# Fitting an antibody to a charged face of ComEA

A protein surface rich in glutamate and arginine is already comfortable in water. To cover it, an antibody has to replace that water with suitable partners for both kinds of charge, while fitting around the nonpolar groups in between. That is the problem posed by this site on competence protein ComEA from Alphaproteobacteria.

The target sequence, which may be one domain of the protein: MIDLNAATAEELDSVPMLKGHGFEIVRYREERGRFTSLRQLDEVPGLSGKTDGVSDRVTVDDQGNPEVRSR

The starting antibody Fv: VH: QVQLVQSGAEVKKPGASVKVSCKASGYTFTSLAMHWVRQAPGQGLEWMGRIGPYDGDPKYAPRLQDRVTMTRDTSTSTVYMELSSLRSEDTAVYYCARLGFHYDDSRYGFWYWGQGTTVTVSS VL: DVVMTQSPLSLPVTLGQPASISCKSSQSLYYYDEPHGLNWFQQRPGQSPRRLIYKVSNRSSGVPDRFSGSGSGTDFTLKISRVEAEDVGVYYCMQDFNPIKTFGQGTRLEIK

The predicted pose of the binder on its target:
């Protein structure tokens, strides 16, 4: 499970639905603040409507992410 | 229009502190990070750090992290950079700068810059 | 820290002639299928810096087409096809690939 708030761009790109967008995800959290839900990925340039199934692969802080999956 | 307006020039003695302000207008202040860049006389640009949006989670350049503090005042749309234990080498122009909005090309590099604040450290 | 190294540091040019500025990074700025995170700034005497080029080769709005950027990996170039008097100033590359941003030392362009 990859943490949206701690992962490198390369680690984020290892997630199929995020491939090629890791740089913009890291930039989003640095300039716009930490993710509190997976739905915020739709605000990242290039990712709107492309994040189906992402909860199987990525997580945020448990307090902030209702879609966090156990392994 | 986005504008970044900085406080006026400062003259300080070694060992003192300086606090430079940057007032933002023309956008939702709390939604974007603010960066600080300085430039010593005849020298290049040095990134000092940034203060994050909303509650202001800072990130500092490693060379300065023990002397720099960045804060914000949402009620006045103002960010602050404070540098302590001043040395003559801290004599510089200090700029605030930020990216543009995430949905256009201004989101790369620093699109908006303040006018700069001259800080002179001399005995 | 990603170290950015510019050359030359001083660049006297005759009006109307081309100019070329090199910038090298200590680590690759190539991201996936394209170079990223390399920007060029111009600082005219007495002014704040302004962005000329972003993402290696994209001109900012209002920048004349005589300015162009190129490069990949660790080696980047800013070119001015025909230098004009208004181009006098200092030029900086900057990487924003890393959350900790770093600038090159600057290249001072002068008309000789």
């Amino acid at each position: 499970m990859i943490d949206l708030n701690a992962a490198t761009a390369e680690e984020l790109d290892s997630v199929p639905m995020l491939k090629g967008h890791g740089f913009e995800i890291v930039r989003y959290r640095e300039e716009r603040g930490r993710f509190t839900s997976l739905r915020q990925l739709d605000e990242v340039p290039g990712l709107s409507g492309k994040t189906d199934g992402v909860s199987d692969r990525v997580t945020v802080d448990d307090q902030g992410n209702p879609e966090v999956r156990s392994r | 229009q986005v504008q970044l307006v900085q406080s006026g020039a400062e003259v300080k003695k070694p060992g003192a502190s300086v606090k430079v302000s940057c007032k933002a207008s023309g956008y939702t202040f709390t939604s974007l990070a603010m960066h600080w860049v300085r430039q010593a006389p005849g020298q290049g640009l040095e990134w000092m750090g940034r203060i994050g949006p909303y509650d202001g989670d800072p990130k500092y350049a490693p060379r300065l992290q023990d002397r720099v503090t960045m804060t914000r005042d949402t009620s006045t749309s103002t960010v602050y950079m404070e540098l302590s234990s001043l040395r003559s080498e801290d004599t510089a122009v200090y700029y605030c700068a930020r990216l543009g909005f995430h949905y256009d090309d201004s989101r790369y590099g620093f699109w908006y810059w303040g006018q700069g604040t001259t800080v002179t450290v001399s005995s | 820290d990603v170290v950015m190294t510019q050359s030359p540091l001083s660049l006297p040019v005759t009006l109307g002639q081309p100019a070329s500025i090199s910038c090298k990074s200590s680590q690759s700025l190539y991201y996936y299928d394209e170079p990223h995170g390399l920007n060029w700034f111009q600082q005219r005497p007495g002014q704040s810096p302004r962005r000329l080029i972003y993402k290696v080769s994209n001109r900012s709005s209002g920048v004349p087409d005589r300015f162009s950027g190129s490069g990949s990996g660790t080696d980047f170039t800013l070119k001015i096809s025909r230098v004009e008097a208004e181009d006098v100033g200092v030029y900086y590359c900057m990487q924003d690939f890393n959350p900790i941003k770093t600038f090159g030392q600057g290249t001072r362009l002068e008309i000789k």

All structures and binding effects here are computed, not measured. Numbering runs sequentially along each chain and follows no antibody scheme. Each variant is made from the best design so far, the incumbent, and compared with it.

At the start, the heavy chain mainly meets target E30 through G33, with its CDR-H3 loop reaching target E24, R27 and P45. The light chain gathers around target D13 and F23 and forms a salt bridge with target R27.

## Heavy-chain S31E and light-chain Y31M

True or false: this pair strengthens binding? False; predicted binding is essentially unchanged, and the incumbent stays.

Heavy-chain position 31 loses its backbone hydrogen bond to target R32. The light-chain methionine only grazes target D13 and F23, where tyrosine makes hydrogen bonds to D13 and the G22 and F23 backbone. The contacts do not explain why these losses cost so little.

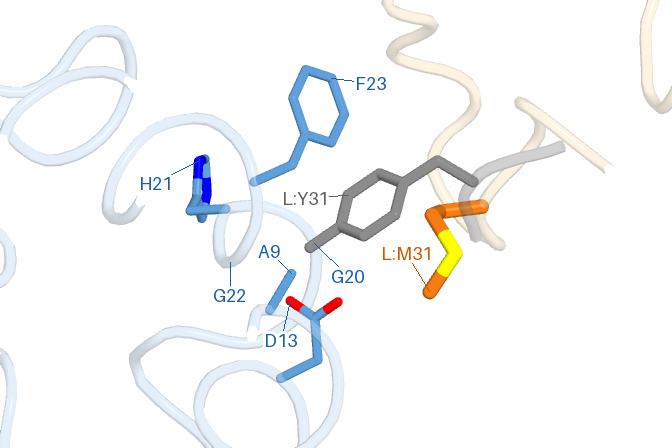
Light-chain Y31M, with the old side chain gray, the new one orange, and target A9, D13 and G20 through F23 blue. Throughout, dashed lines are the polar contacts of just the one model drawn; only those that persist from model to model count as bonds in the text.

## Heavy-chain H102F and light-chain E34R

Good idea or bad idea for binding? Good idea: predicted affinity rises sharply, and both mutations are kept.

The CDR-H3 histidine has no steady contact, whereas phenylalanine rests against target Y28, R32 and P45. A nonpolar ring plausibly suits this patch of two rings and an arginine's hydrocarbon stem. Light-chain position 34 makes no lasting contact before or after, but its charge reversal may contribute too.

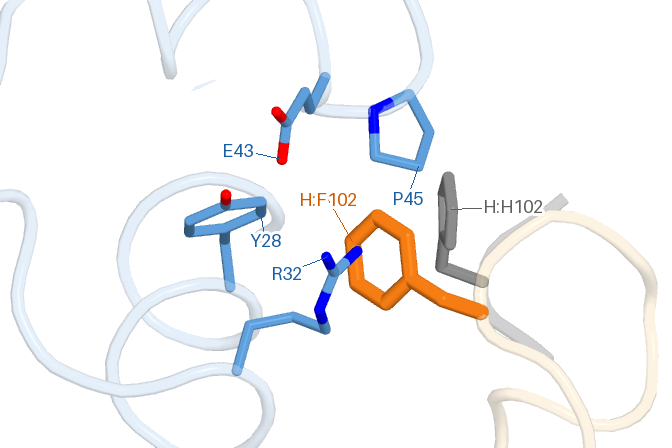
Heavy-chain H102F beside target Y28, R32, E43 and P45.

## Heavy-chain L99I and light-chain H36T

Does this variant represent an improvement? Yes, predicted binding improves, and it becomes the incumbent.

Heavy-chain position 99 still lies against target E31, and light-chain position 36 against target F23. Both new side chains branch near the backbone, which might steady their loops, but the unchanged partners offer no explanation.

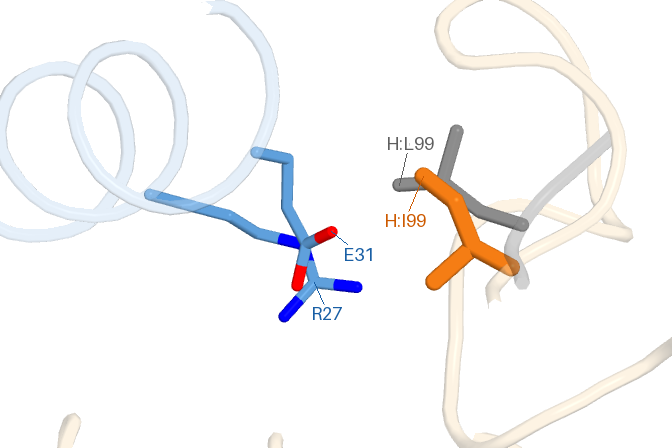
Heavy-chain L99I with target R27 and E31.

## Heavy-chain D55N and R107Y

Briefly, what do these do to binding? They impair it severely in the prediction and are dropped.

Heavy-chain R107 forms a salt bridge with target E24. Tyrosine keeps the backbone hydrogen bond to target R27 and the packing against P45, but cannot supply the charge. Heavy-chain F102 also loses touch with target R27 and P45. Heavy-chain position 55 has no steady contact either way, so suspicion falls on R107Y.

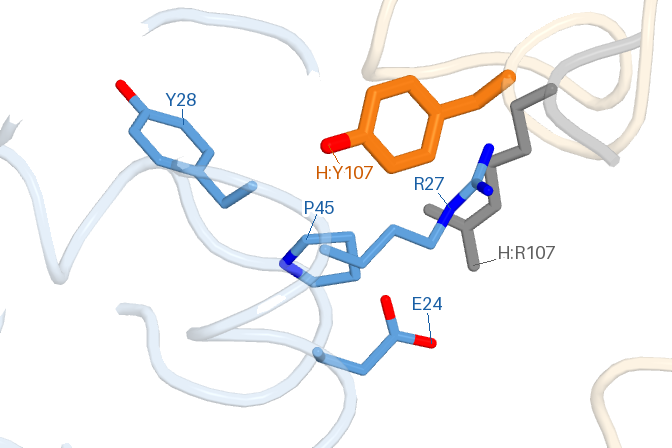
Heavy-chain R107Y among target E24, R27, Y28 and P45.

## Heavy-chain R50G and light-chain Y31F

True or false: these mutations tighten binding? False; modelled binding gets weaker, and neither is kept.

Glycine removes the heavy-chain salt bridge to target E30, although light-chain K101 picks one up. Phenylalanine still packs around target F23 but lacks the hydroxyl for hydrogen bonding. Since the earlier light-chain Y31M variant tolerates losing such bonds, the missing arginine is the likelier cause.

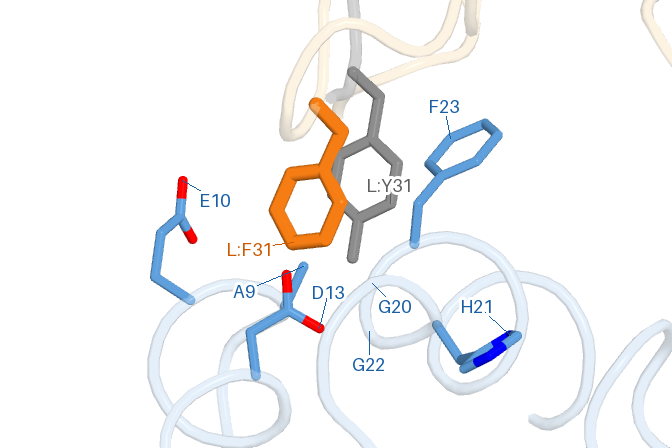
Light-chain Y31F near target A9, E10, D13 and G20 through F23.

## Heavy-chain L32D and P53N

Is this pair a good idea or a bad one? A bad one: predicted binding drops steeply, so the incumbent stands.

Leucine and proline both lean on target E31 and R32, with proline also reaching G33. Aspartate hardly meets the target, and asparagine makes no steady contact. Even charged side chains have nonpolar stems, and these seem better covered by hydrocarbon than by small polar groups.

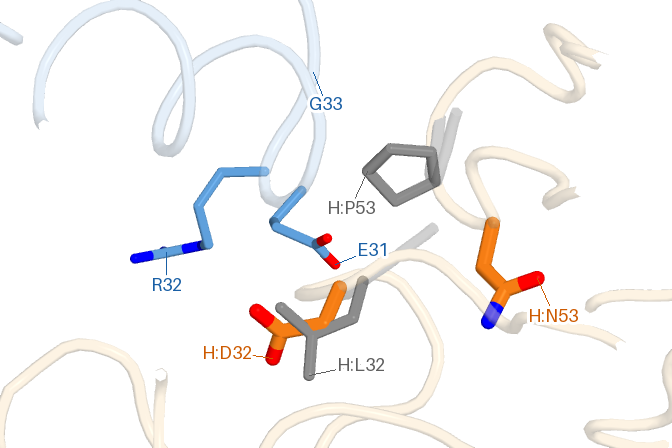
Heavy-chain L32D and P53N beside target E31, R32 and G33.

## Heavy-chain R107W and light-chain Y32D

Is this variant an improvement in binding? No, it is a large predicted regression and is set aside.

Tryptophan lies against target R27, Y28 and P45, but the salt bridge to target E24 disappears and heavy-chain F102 loses packing. On the light chain, aspartate gives up the tyrosine's contact with target D13 and G20, and may be repelled by D13. Either mutation could be responsible.

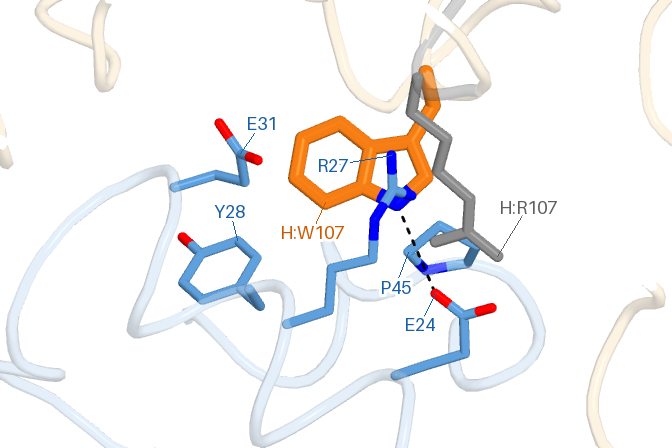
Heavy-chain R107W with target E24, R27, Y28, E31 and P45, the old binder laid onto the new pose.

## Heavy-chain P53D and R107M

In short, what happens to binding? It is predicted to weaken, and the incumbent remains.

Methionine is long and flexible like arginine but cannot form a salt bridge with target E24. Aspartate trades the proline's packing for a backbone hydrogen bond with target R34, while heavy-chain R50 loses its bridge to target E30. The cost may be shared between the two sites.

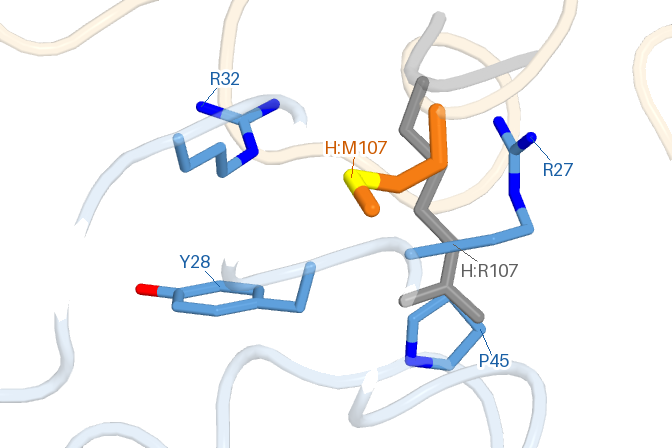
Heavy-chain R107M with target R27, Y28, R32 and P45, the old binder overlaid on the new pose.

## Heavy-chain R107Y

True or false: this mutation alone strengthens binding? False; computed binding gets far weaker, and arginine stays.

This variant shows that R107Y needs no help from heavy-chain D55N to do harm. Tyrosine touches target R27 and P45, but the bridge to E24 goes, and heavy-chain F102 loses contact with target R27, E31 and P45. The likely costs are a missing charge and a disturbed neighbor.

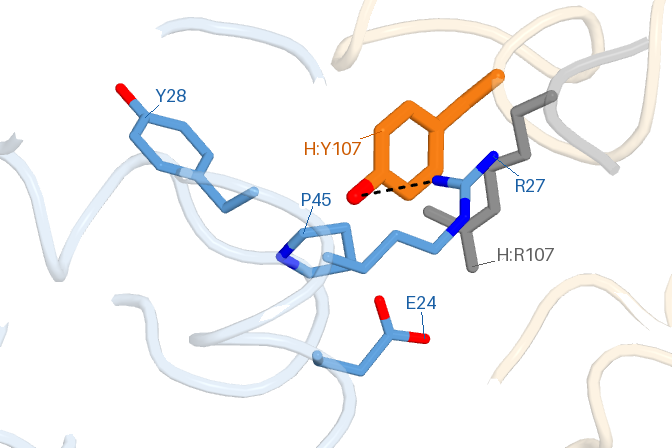
Heavy-chain R107Y beside target E24, R27, Y28 and P45.

## Heavy-chain S31T and light-chain D96G

Good idea or bad idea? Bad idea; predicted binding falls a long way, and both are discarded.

The variant cannot be placed reliably on the target, so its contacts are unknown. In the incumbent, heavy-chain S31 only brushes the surface, while light-chain D96 forms a salt bridge with target R27. Removing that acid is the more plausible problem.

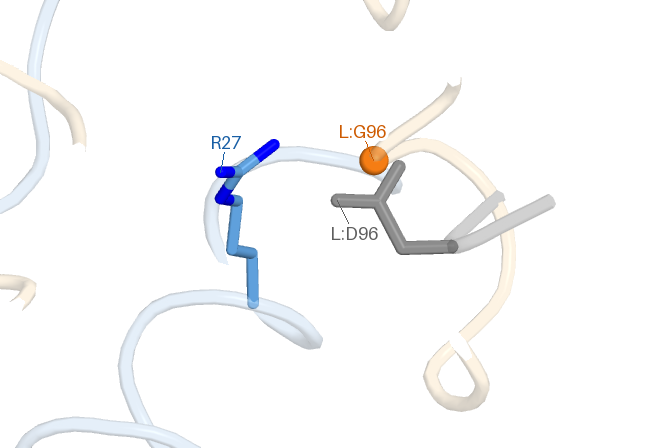
Light-chain D96G with target R27.

## Heavy-chain S31D and light-chain G37Y

Does this pair improve on the incumbent? Yes, modelled binding is stronger, and both mutations carry forward.

Where glycine makes no steady contact, tyrosine reaches target F23 and R27 and hydrogen-bonds to E24. Light-chain D96 also gains a backbone hydrogen bond to target R27. The heavy-chain aspartate has no lasting partner, so filling the light-chain space probably matters more, though the effects are not separated.

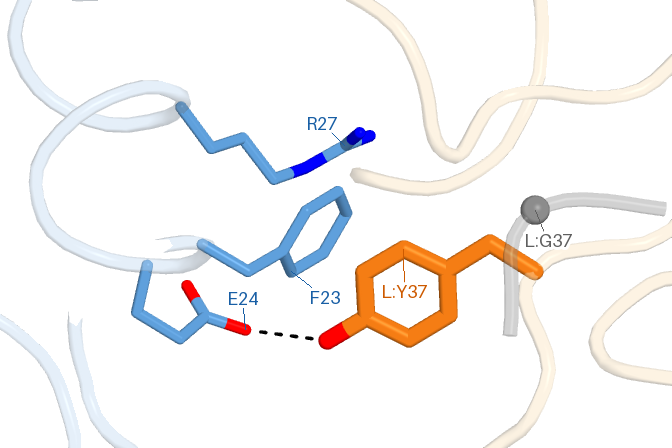
Light-chain G37Y beside target F23, E24 and R27.

## Light-chain P35N

Briefly, how does this affect binding? It impairs predicted binding, so proline is retained.

Neither residue holds a contact with the target, yet the neighbors change. Light-chain Y37 loses its hydrogen bond to target E24, and light-chain D33 comes close to that same acid. Proline restricts the backbone and may help by holding CDR-L1 in shape.

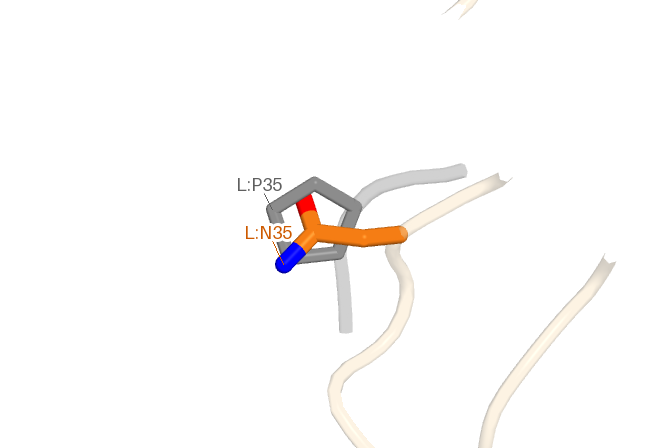
Light-chain P35N, with no target residue near enough to draw.

## Heavy-chain R107E and G109D

True or false: these two acids strengthen binding? False; it is predicted to be much weaker, and the incumbent holds.

No trustworthy arrangement of the complex emerges. In the incumbent, heavy-chain R107 pairs with target E24 and heavy-chain G109 skims target R27. Glutamate would presumably turn that attraction into repulsion, and aspartate may crowd a spot occupied by glycine.

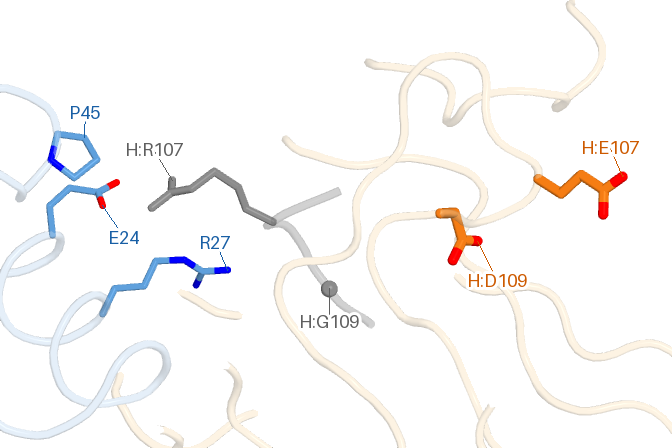
Heavy-chain R107E and G109D with target E24, R27 and P45, the variant laid onto the earlier design's pose.

## Heavy-chain Y108V and light-chain F97Y

Are these a good idea for binding? No; expected affinity drops heavily, and neither is adopted.

Beforehand, heavy-chain Y108 makes glancing contact with target R27, and light-chain F97 sits against target F23. Valine could reshape CDR-H3, or the added light-chain hydroxyl could be hard to bury. The variant's placement is too uncertain to tell.

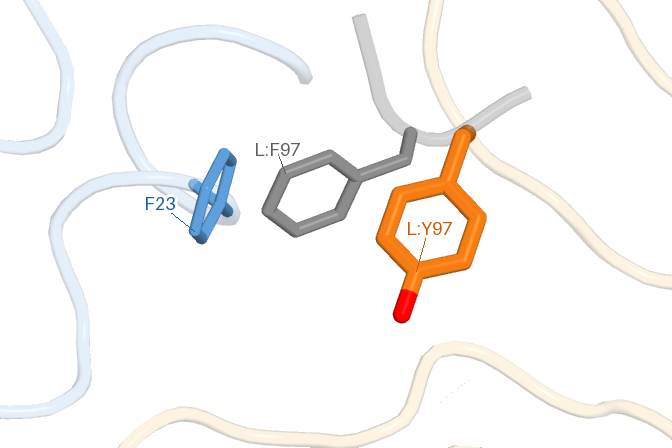
Light-chain F97Y next to target F23.

## Light-chain D96S and P99V

Does this variant represent an improvement? No, predicted binding regresses badly, and the incumbent is unchanged.

Serine preserves the backbone hydrogen bond to target R27 but loses the salt bridge. Valine touches target E30 just as proline does, while several contacts shift elsewhere. Together with the light-chain D96G variant, this suggests that the negative charge matters, although neither tests it alone.

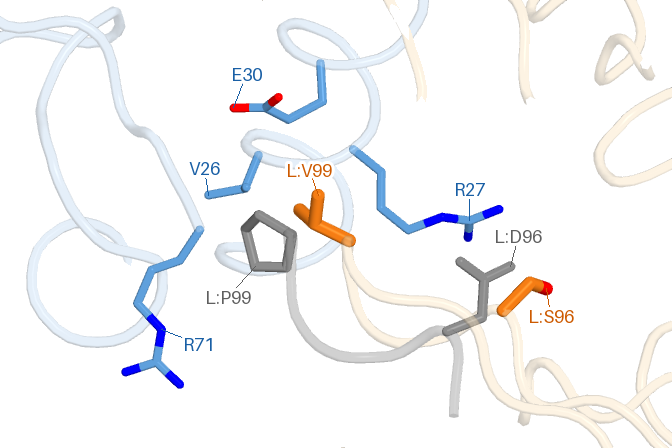
Light-chain D96S and P99V with target V26, R27, E30 and R71.

## Light-chain Y37Q

In brief, what does this do to binding? It improves it in the prediction, and glutamine joins the incumbent.

Glutamine keeps the packing against target F23 but gives up the tyrosine's contacts with target R27 and E24, so the contacts do not explain the gain. Perhaps reaching F23 is what counts, and a slimmer side chain does so with less crowding.

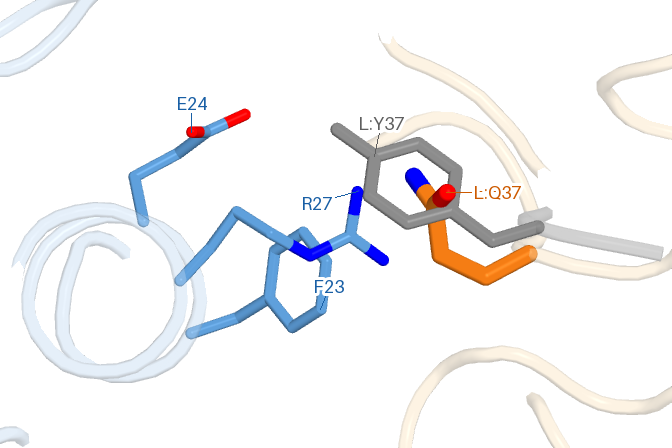
Light-chain Y37Q beside target F23, E24 and R27.

## Heavy-chain R107F and light-chain R34K

True or false: this pair makes binding stronger? False; computed binding is far weaker, and both arginines stay.

Phenylalanine spreads across target E24, R27, Y28 and P45, but loses the salt bridge and backbone hydrogen bond. Light-chain R34 by now hydrogen-bonds to target H21 and the G20 backbone, whereas lysine merely rests against G20. Extra packing apparently cannot replace these polar interactions.

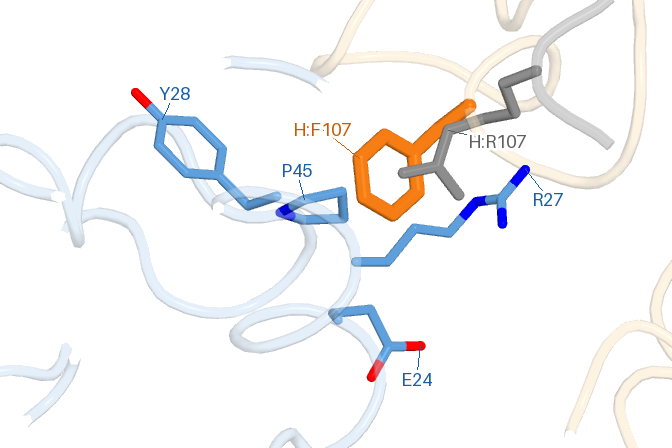
Heavy-chain R107F among target E24, R27, Y28 and P45.

## Heavy-chain F102Y

Good idea or bad idea for binding? Neither, really. Predicted binding holds steady, and phenylalanine stays.

Tyrosine keeps the contacts with target Y28, E31, R32 and P45, loses the one with R27, and adds a hydrogen bond to the Y28 backbone. The shared ring seems to do the work, with the new bond perhaps only repaying the cost of removing water.

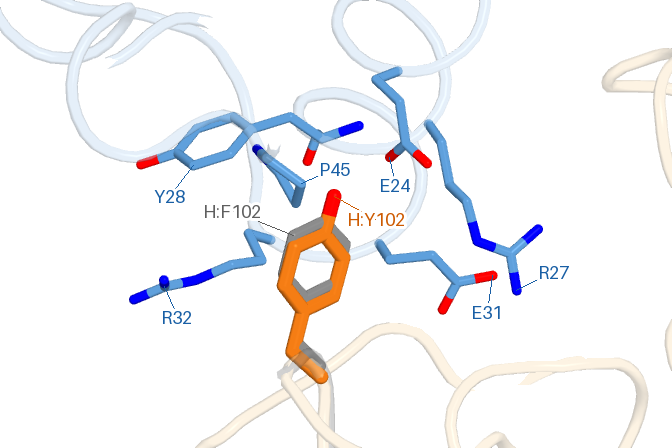
Heavy-chain F102Y with target E24, R27, Y28, E31, R32 and P45.

## The resulting design

The best design overall is the light-chain Y37Q variant. Relative to the start, it carries heavy-chain S31D, L99I and H102F, and light-chain E34R, H36T and G37Q. Its predicted binding is far better, and its interface is modelled with confidence.

Its sequence: VH: QVQLVQSGAEVKKPGASVKVSCKASGYTFTDLAMHWVRQAPGQGLEWMGRIGPYDGDPKYAPRLQDRVTMTRDTSTSTVYMELSSLRSEDTAVYYCARIGFFYDDSRYGFWYWGQGTTVTVSS VL: DVVMTQSPLSLPVTLGQPASISCKSSQSLYYYDRPTQLNWFQQRPGQSPRRLIYKVSNRSSGVPDRFSGSGSGTDFTLKISRVEAEDVGVYYCMQDFNPIKTFGQGTRLEIK

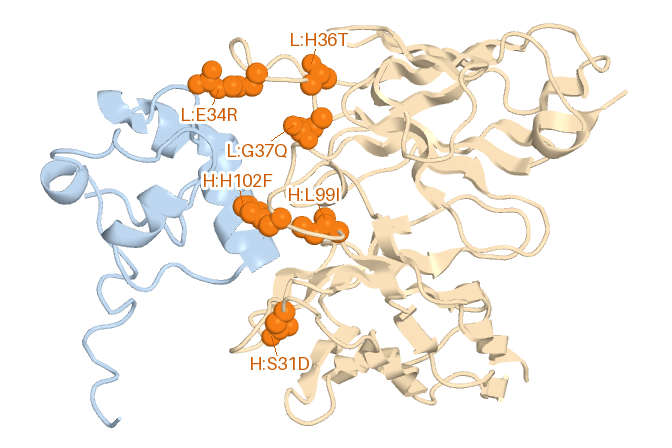
The final complex, with the target pale blue, the binder pale orange and side chains that differ from the start as orange spheres.

## What this target wants from a binder

The predictions favor opposite charges placed against the target's own. The clearest case is heavy-chain R107 facing target E24, since every variant that replaces it fares worse. Light-chain D96 facing target R27 and heavy-chain R50 facing target E30 point the same way, on the evidence of paired mutations.

Around those bridges, they favor close packing. That means an aromatic ring at heavy-chain position 102 against target Y28, R32 and P45, and nonpolar heavy-chain L32, P53 and I99 along target E31 and R32. Target F23 is met by light-chain Y31, F97 and position 37, where glutamine does better than tyrosine.

The predictions argue against trading a salt bridge for bulk, putting small polar residues at the heavy-chain packing positions, or replacing light-chain P35 just because it makes no contact. They also give no automatic reward for another hydrogen bond, which seems to matter less here than matching charge and shape.